# Side-chain swaps in a minibinder against the CBM3 domain of endoglucanase F

The target was the CBM3 domain of endoglucanase F from Acetivibrio thermocellus.

Target sequence: TPGEEFYVEAAVNAAGPGFVNIKASIINKSGWPARGSDKLSAKYFVDISEAVAKGITLDQITVQSTTNGGAKVSQLLPWDPDNHIYYVNIDFTGINIFPGGINEYKRDVYFTITAPYGEGNWDNTNDFSFQGLEQGFTSKKTEYIPLYDGNVRVWGKVPD

Starting binder: DFLARTARNIQEAAESDDPEEKHDFLKNLIETFERVKNPVYKEEFKAFKKILEKLLKEAEEELRREAARRH

The predicted pose of the binder on its target:
């Protein structure tokens, strides 16, 4: 749609053996025409092949989010389970995000994915959504965390 | 190096002049370290958590001062 821009910015707060802590910002800067949405959601994709190889089951990998901007943040959901691709769903359904206002054009969400501790149990570098993210305060625009308006992808890419 | 990157990131948080963003970052990192159980880095995580809790208190005090100045 011409003149509309929905997008995601993100940064890594911390990442290490067995975990990643992500800040994601869901941003509506649509401007021709400007529009709100109360059905926005984003997907953070992971590849759990290394965990599966170690015998770690999906229920041993947990997602936690307490500063969530009003979102419902899921546990890992299947995207392509035969290839071990899963995602965290960050769901702002029922929360209107619209361009304009001081704090109404964006929502920030923090979440942590944790696996059982052990060498080789978790590898952030093979995760689709981890691409291009930097550790620090400054979030940057990323195409690897797609944004949906209802069922329509309005920003970003999904893994093949 | 995980430990060096974590120490640098905590230092960046300490230098932030945005108390709300600093607060959210510190709170979420503390919660992350409470959830992640790492027997190899157990003492380092405890030390980071102590530093983070001190910085979080400072951020909370700044937010309270800002709220008081508005009213």
């Amino acid at each position: 749609t011409p003149g509309e821009e929905f997008y995601v910015e993100a940064a890594v707060n911390a990442a290490g053996p067995g975990f990643v802590n992500i800040k994601a910002s869901i941003i509506n800067k649509s401007g021709w025409p400007a529009r709100g949405s109360d059905k926005l959601s984003a997907k953070y994709f992971v590849d759990i092949s290394e965990a599966v190889a170690k015998g770690i089951t999906l229920d041993q990998i947990t997602v936690q989010s307490t500063t969530n901007g009003g979102a419902k943040v899921s546990q890992l959901l299947p995207w392509d389970p035969d290839n071990h691709i899963y995602y965290v769903n960050i769901d702002f359904t029922g929360i209107n995000i619209f361009p304009g206002g001081i704090n109404e054009y964006k929502r920030d969400v923090y979440f942590t994915i944790t696996a059982p501790y052990g060498e080789g149990n978790w590898d952030n570098t093979n995760d689709f959504s981890f691409q291009g993210l930097e550790q620090g305060f400054t979030s940057k625009k990323t195409e690897y965390i797609p944004l949906y308006d209802g069922n329509v992808r309005v920003w970003g890419k999904v893994p093949d | 190096d995980f430990l060096a990157r974590t120490a640098r990131n905590i230092q960046e948080a300490a230098e932030s002049d945005d108390p709300e963003e600093k607060h959210d970052f510190l709170k979420n990192l503390i919660e992350t370290f409470e959830r992640v159980k790492n027997p190899v880095y157990k003492e380092e995580f405890k030390a980071f958590k102590k530093i983070l809790e001190k910085l979080l208190k400072e951020a909370e005090e700044e937010l309270r001062r800002e709220a008081a100045r508005r009213h």

All structures here were modeled, and every effect on binding is an estimate that no experiment has tested.

## Variant 1: T6I, V36L, K42Q

In the starting binder, T6 on helix 1 grazed target Q135, loop residue V36 rested on target F19, and K42 on helix 3 had no lasting contact. The three swaps were predicted to be harmless but no help, so the starting design remained the incumbent, the best so far. L36 kept the contact with target F19, while I6 only brushed the surface and Q42 stayed clear. Either aliphatic side chain at position 36 seemed to suit that aromatic ring.

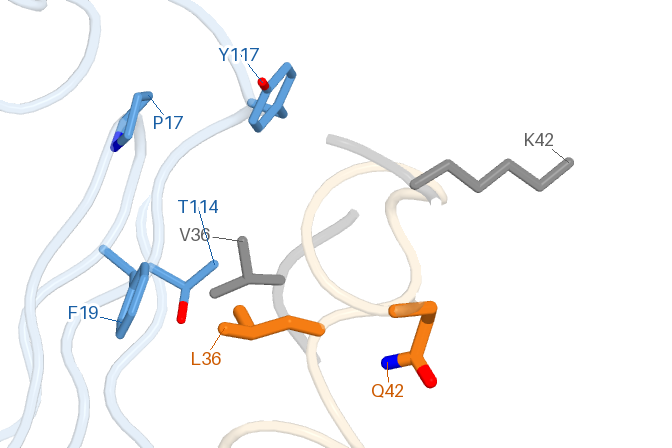
V36L and K42Q, with old side chains in gray, new ones in orange, and target P17, F19, T114 and Y117 in blue. Each close-up shows one of several predicted models, with close polar atoms joined by dashes; the description keeps to bonds found in a majority of the models.

## Variant 2: S16G, F25I, T32N

The binder's loop residue S16 lay against target F137. On helix 2, F25 touched target N13 and F137, while T32 sat on target F19 and hydrogen-bonded to target N21 and T112. This variant was predicted to bind far more weakly and was dropped. It had no reliable pose, so contacts could not explain the loss, though disturbing two patches at once may have been too much.

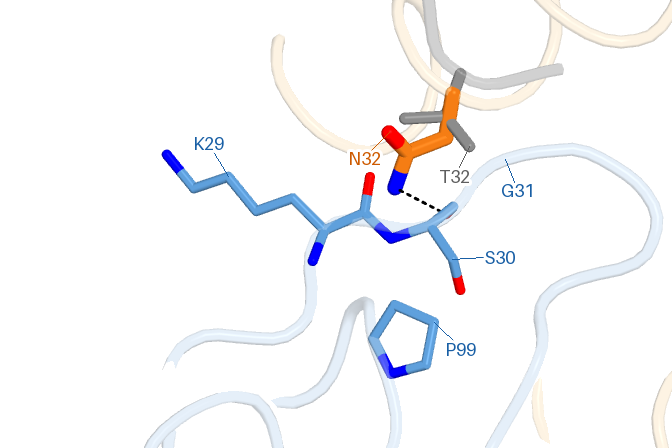
T32N with target K29, S30, G31 and P99, the old binder overlaid on the new pose.

## Variant 3: F2P, N38S, E60K

Binder F2, at the start of helix 1, covered target A15, G16, P17 and F19. Binder N38, in a loop, touched target Y117, and E60 on helix 3 had no regular partner. Predicted binding was essentially unchanged, and the incumbent stayed. P2 merely skimmed target Q135, S38 still met target Y117, and binder R5 gained a salt bridge to target E134. The F2 ring looked dispensable, although the new polar contacts may have compensated.

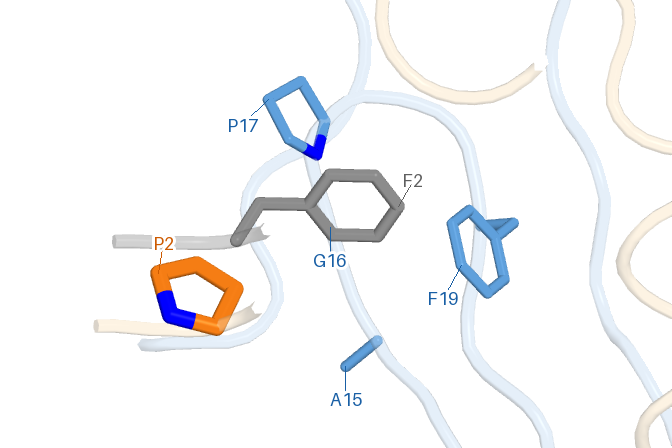
F2P beside target A15, G16, P17 and F19.

## Variant 4: F25W, E31D, V36L

Binder F25 lay on target N13 and F137, E31 on helix 2 hydrogen-bonded to target T66, and binder V36 met target F19. Together the swaps were predicted to be harmful and were not kept. W25 added a hydrogen bond to target N13 and reached target Y110, but D31 nearly let go of target T66, and binder F2 lost most of its packing. The indole's local gains may have come at a cost elsewhere.

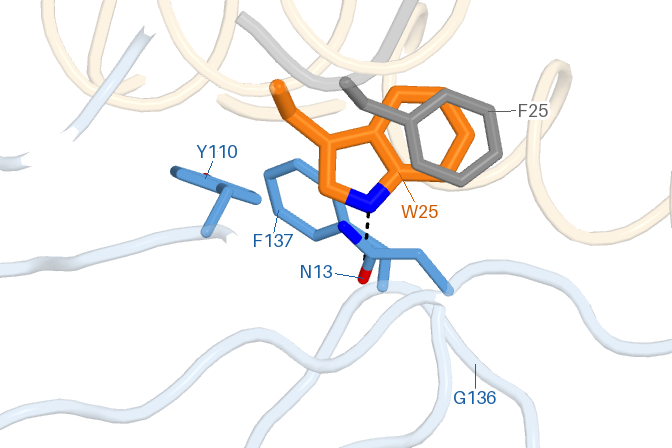
F25W among target N13, Y110, G136 and F137.

## Variant 5: D24Q, E31Y, K37M

On helix 2, D24 leaned on target Y110 and E31 bonded to target T66, while the binder's loop residue K37 just reached target Y117. The variant was predicted to bind more weakly, leaving the incumbent in place. Each new side chain found a partner: Q24 added target T67, Y31 bonded to target Q64, and M37 met target F19. However, binder T32 lost its bond to target N21, and binder F2 left target G16 and F19. The added contacts may have displaced more useful ones.

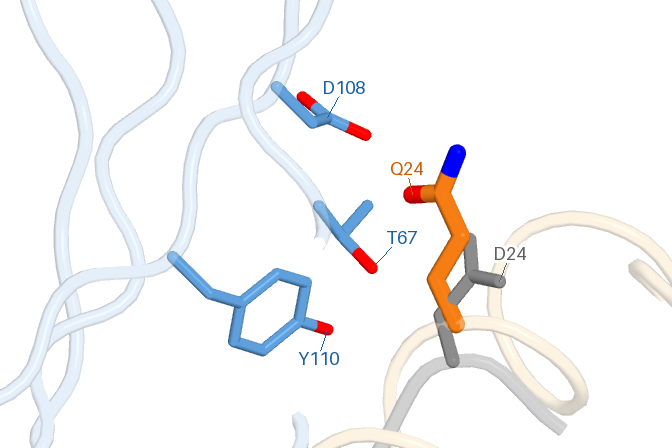
D24Q near target T67, D108 and Y110.

## Variant 6: S16L, D24R, N38V

Binder S16, D24 and N38 each rested on a target aromatic residue: F137, Y110 and Y117, respectively. Replacing all three was predicted to be very harmful, and the variant was discarded. No dependable binding mode emerged. The charge reversal at position 24 was a plausible cause, but could not be separated from the two hydrophobic loop swaps.

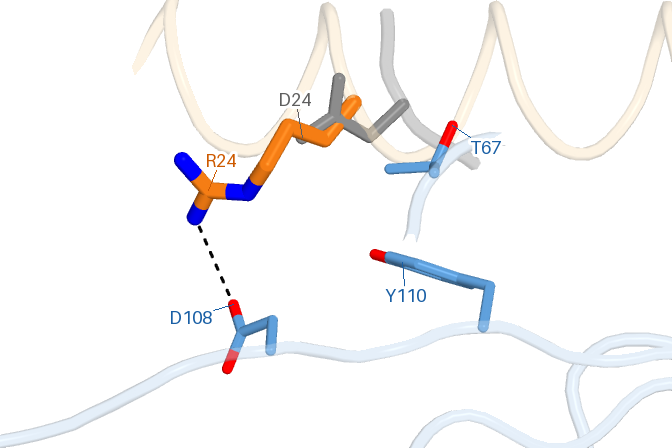
D24R with target T67, D108 and Y110.

## Variant 7: F2P, T6I, N38S

Binder F2 covered target A15 through P17 and F19, binder T6 brushed target Q135, and binder N38 touched target Y117. This combination was predicted to be harmless, without displacing the incumbent. P2 made only glancing contacts, I6 settled on target A14, and S38 hydrogen-bonded to target Y117. Binder R35 gained bonds to target Q64 and T112 as binder T32 lost part of its hold, so gains and losses probably balanced.

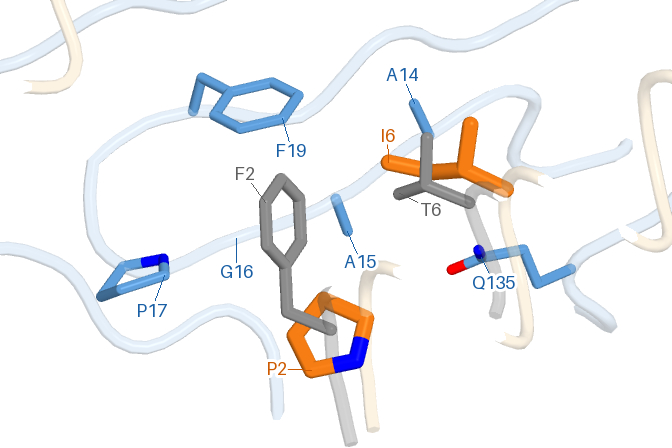
F2P and T6I beside target A14, A15, G16, P17, F19 and Q135.

## Variant 8: F2H, R5Q, F25W

On helix 1, F2 lay over the patch around target P17 and R5 grazed target Q135. Binder F25 contacted target N13 and F137. Much weaker binding was predicted, and the swaps were dropped. The pose was too uncertain to show why. Binder R5 had bonded to target Q135 in variant 4, so its replacement may have removed a support that the W25 design relied on.

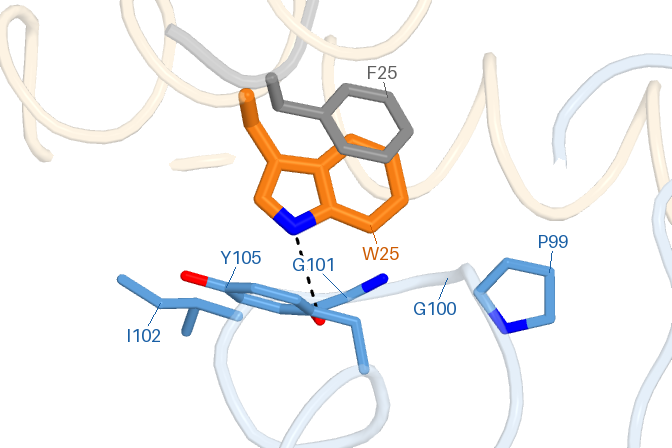
F25W with target P99, G100, G101, I102 and Y105, the old binder overlaid on the new pose.

## Variant 9: N9I, A13F, N28I

On helix 1, N9 hydrogen-bonded to the backbone of target N13, and A13 sat against target F137. On helix 2, N28 bonded to target T67 and touched target Y110. The set was predicted to be severely harmful and was rejected. The binder could not be placed with confidence. Isoleucine cannot replace an amide's hydrogen bonds, and phenylalanine may not have fitted alanine's space, but neither cause was isolated.

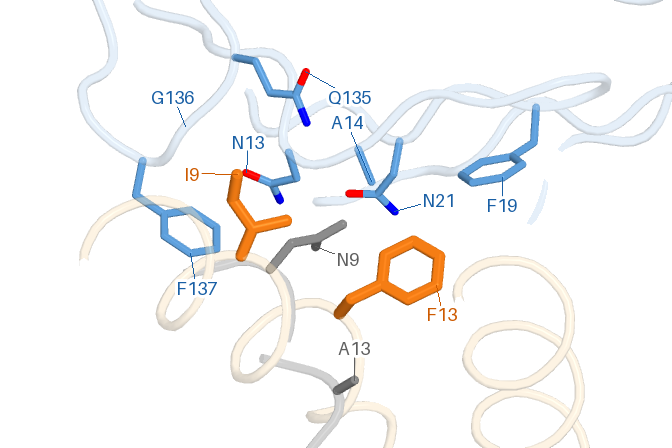
N9I and A13F with target N13, A14, F19, N21 and Q135 through F137, the old binder overlaid on the new pose.

## Variant 10: F25W, L26F, V36L

Binder F25 met target N13 and F137, its helix neighbor L26 had no persistent target contact, and binder V36 touched target F19. With all three enlarged, the design was predicted to bind far more weakly, and the incumbent stood. There was no trustworthy pose to inspect. Adjacent bulky rings might have disturbed the packing of the binder's own helices.

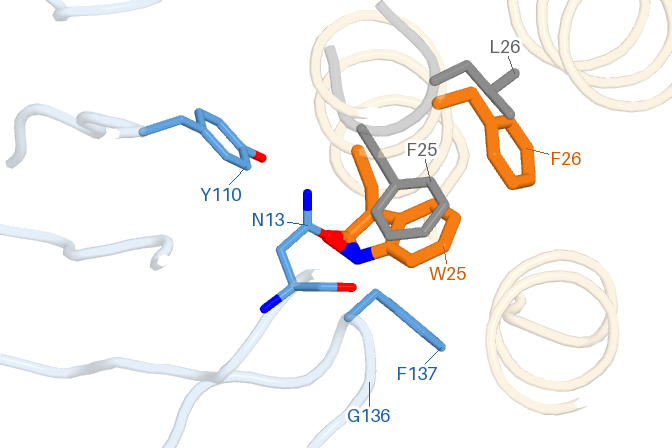
F25W and L26F near target N13, Y110, G136 and F137.

## Variant 11: N9I, F25Q, N38F

Binder N9 bonded to the backbone of target N13, binder F25 lay on target N13 and F137, and binder N38 met target Y117. These swaps were predicted to be harmful and were set aside. I9 touched target Q135 and G136 without a hydrogen bond, Q25 met target Y110 and F137, and F38 spanned target F19 and Y117. Binder S16 and E21 both slipped off target F137. A looser fit there may have outweighed the added aromatic packing.

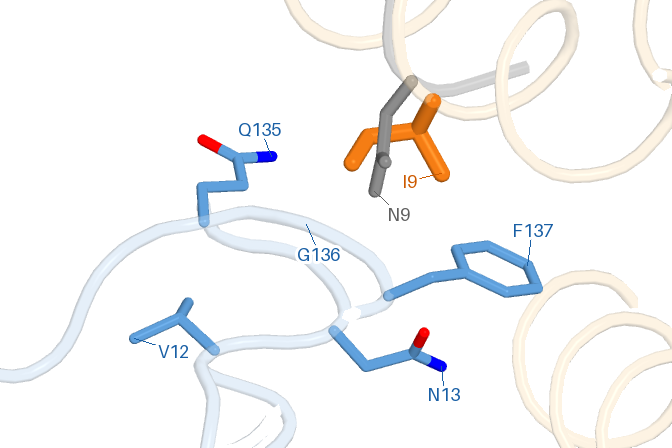
N9I among target V12, N13, Q135, G136 and F137.

## Variant 12: V36L, N38S, F45Y

In the binder's loop, V36 touched target F19 and N38 touched target Y117, while F45 on helix 3 had no stable target contact. The variant was predicted to bind slightly more tightly and became the incumbent. L36 and S38 kept the same partners. Binder Y41 gained packing on target G16 and F19 and a hydrogen bond to the backbone of target P17. The benefit therefore seemed indirect, perhaps a better seating of helix 3, and no single swap could be credited.

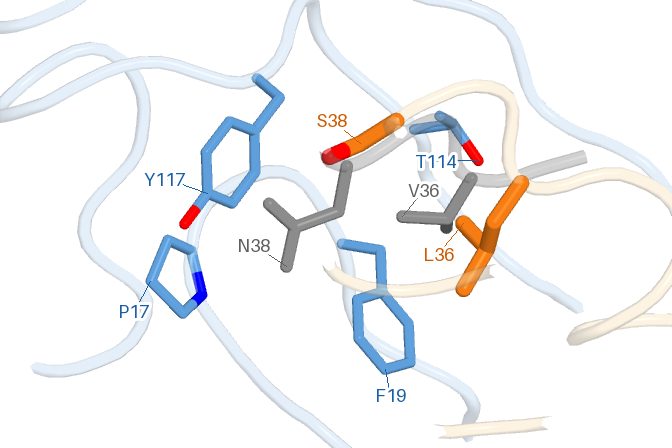
V36L and N38S beside target P17, F19, T114 and Y117.

## Variant 13: F25W, E31D, E61V

In the new incumbent, F25 still lay on target N13 and F137, E31 bonded to target T66, and E61 on helix 3 made no steady contact. The changes were predicted to be harmful and were not carried forward. W25 again bonded to target N13, but D31 touched target T66 without a hydrogen bond, and binder Y41 lost its recent gains. As in variant 4, improvement around position 25 may have unsettled the patch near target F19.

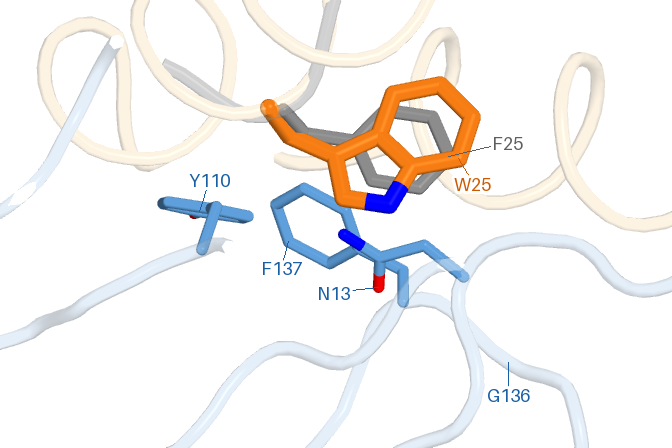
F25W with target N13, Y110, G136 and F137.

## Variant 14: F25W, E31D, K57A

Binder F25, on target N13 and F137, and binder E31, on target T66, were swapped again, now alongside K57, a helix 3 residue with no regular target partner. The result was predicted to be very harmful and was discarded. No credible pose was found, so contacts did not explain why it fared so badly.

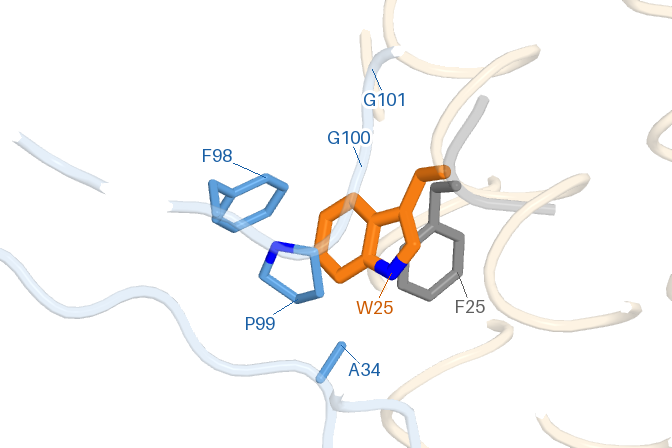
F25W with target A34 and F98 through G101, the old binder overlaid on the new pose.

## Variant 15: T6Y, S16I, F33V

Binder T6 grazed target Q135, binder S16 rested on target F137, and F33 on helix 2 lightly touched target A14 and F19. The swaps were predicted to be harmless overall, and the incumbent was retained. Y6 brushed target A14, I16 stayed on target F137, and V33 lost contact. The binder shifted, with its F2 trading target A15 and F19 for G16 and P17, and its N9 losing the bond to target N13. The new arrangement was apparently about as favorable as the old.

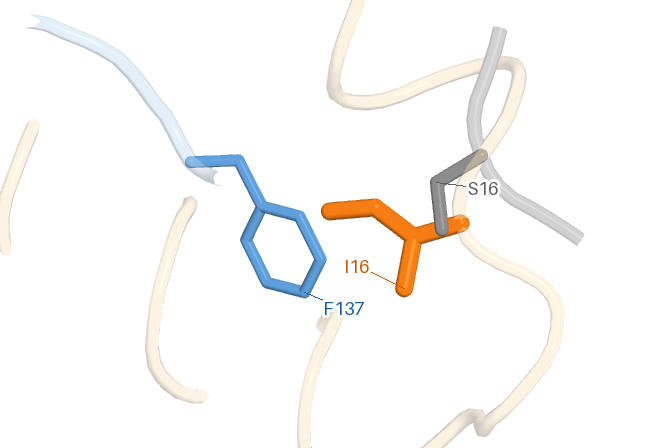
S16I beside target F137.

## Variant 16: N9T, E31D, T32S

Binder N9 bonded to the backbone of target N13 and touched target Q135 and G136. Binder E31 bonded to target T66, and binder T32 engaged target F19, N21 and T112. With these smaller polar side chains, the variant was predicted to bind more tightly and became the incumbent.

T9 lay on target G136 and F137, D31 kept the bond to target T66, and S32 held only target T112. Binder R5 gained a bond to the backbone of target A15, and binder T6 one to target Q135. Threonine at position 9 may have let helix 1 settle better, though the swaps were not tested separately.

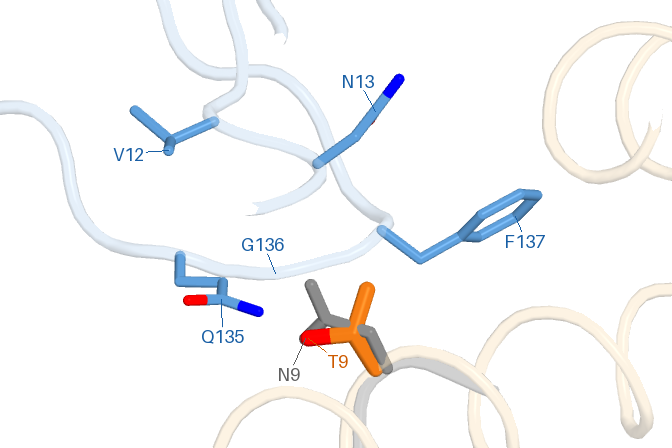
N9T among target V12, N13, Q135, G136 and F137.

## Variant 17: S16G, F25W, S32T

Binder S16 touched target F137, binder F25 met target N13 and F137, and binder S32 bonded to target T112. The swaps were predicted to be slightly helpful and were kept. G16 scarcely reached target F137, while W25 bonded to target N13 and lay against target Y110 and F137. The restored T32 regained packing on target F19 and N21, and binder T9 bonded to target Q135.

W25 had made the same contacts in variants 4 and 13, so those alone could not explain the gain. The smaller T9 or G16, absent from every earlier tryptophan variant, may have helped accommodate the indole.

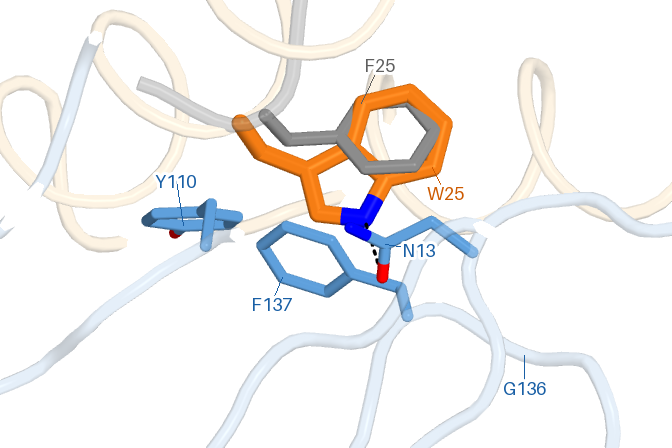
F25W amid target N13, Y110, G136 and F137.

## The final design

Variant 17 was the best overall, with a confidently modeled interface, and was predicted to bind far more tightly than the start. It carried N9T, S16G, F25W, E31D, V36L, N38S and F45Y.

Final binder: DFLARTARTIQEAAEGDDPEEKHDWLKNLIDTFERLKSPVYKEEYKAFKKILEKLLKEAEEELRREAARRH

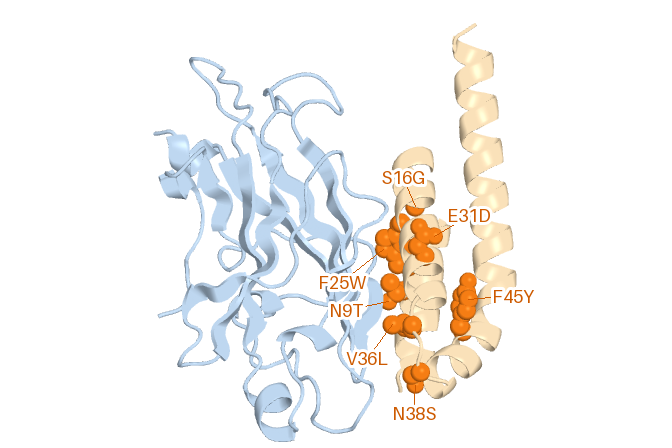
The whole final complex, with the target in pale blue, the binder in pale orange, and side chains that differ from the start as orange spheres.

## What this target wants from a binder

The predictions favored an aromatic residue at binder position 25, against target N13 and F137. Phenylalanine served in several backgrounds, whereas tryptophan was favored only alongside binder T9 and G16. Nearby, the best designs kept a small A13 against target F137, an acidic E21 paired with target K23, and a compact polar residue at position 9.

Along helix 2, they favored modest polar side chains: D24 and N28 by target Y110, aspartate or glutamate at 31 by target T66, and threonine or serine at 32 bonding to target T112. Beyond that helix, they favored aliphatic L36 on target F19, small S38 on target Y117, and Y41 bonding to the backbone of target P17. Binder positions 2 and 6 appeared more tolerant.

The predictions disfavored combinations containing isoleucine at binder position 9 or 28, a nonaromatic residue at 25, asparagine at 32, larger side chains at 13, 24, 26 or 31, or hydrophobic residues at 38. Because swaps always came in groups, these were cautions about combinations, not verdicts on single residues. Extra contacts at one position were often offset elsewhere, and the clearest predicted gain came with smaller polar side chains.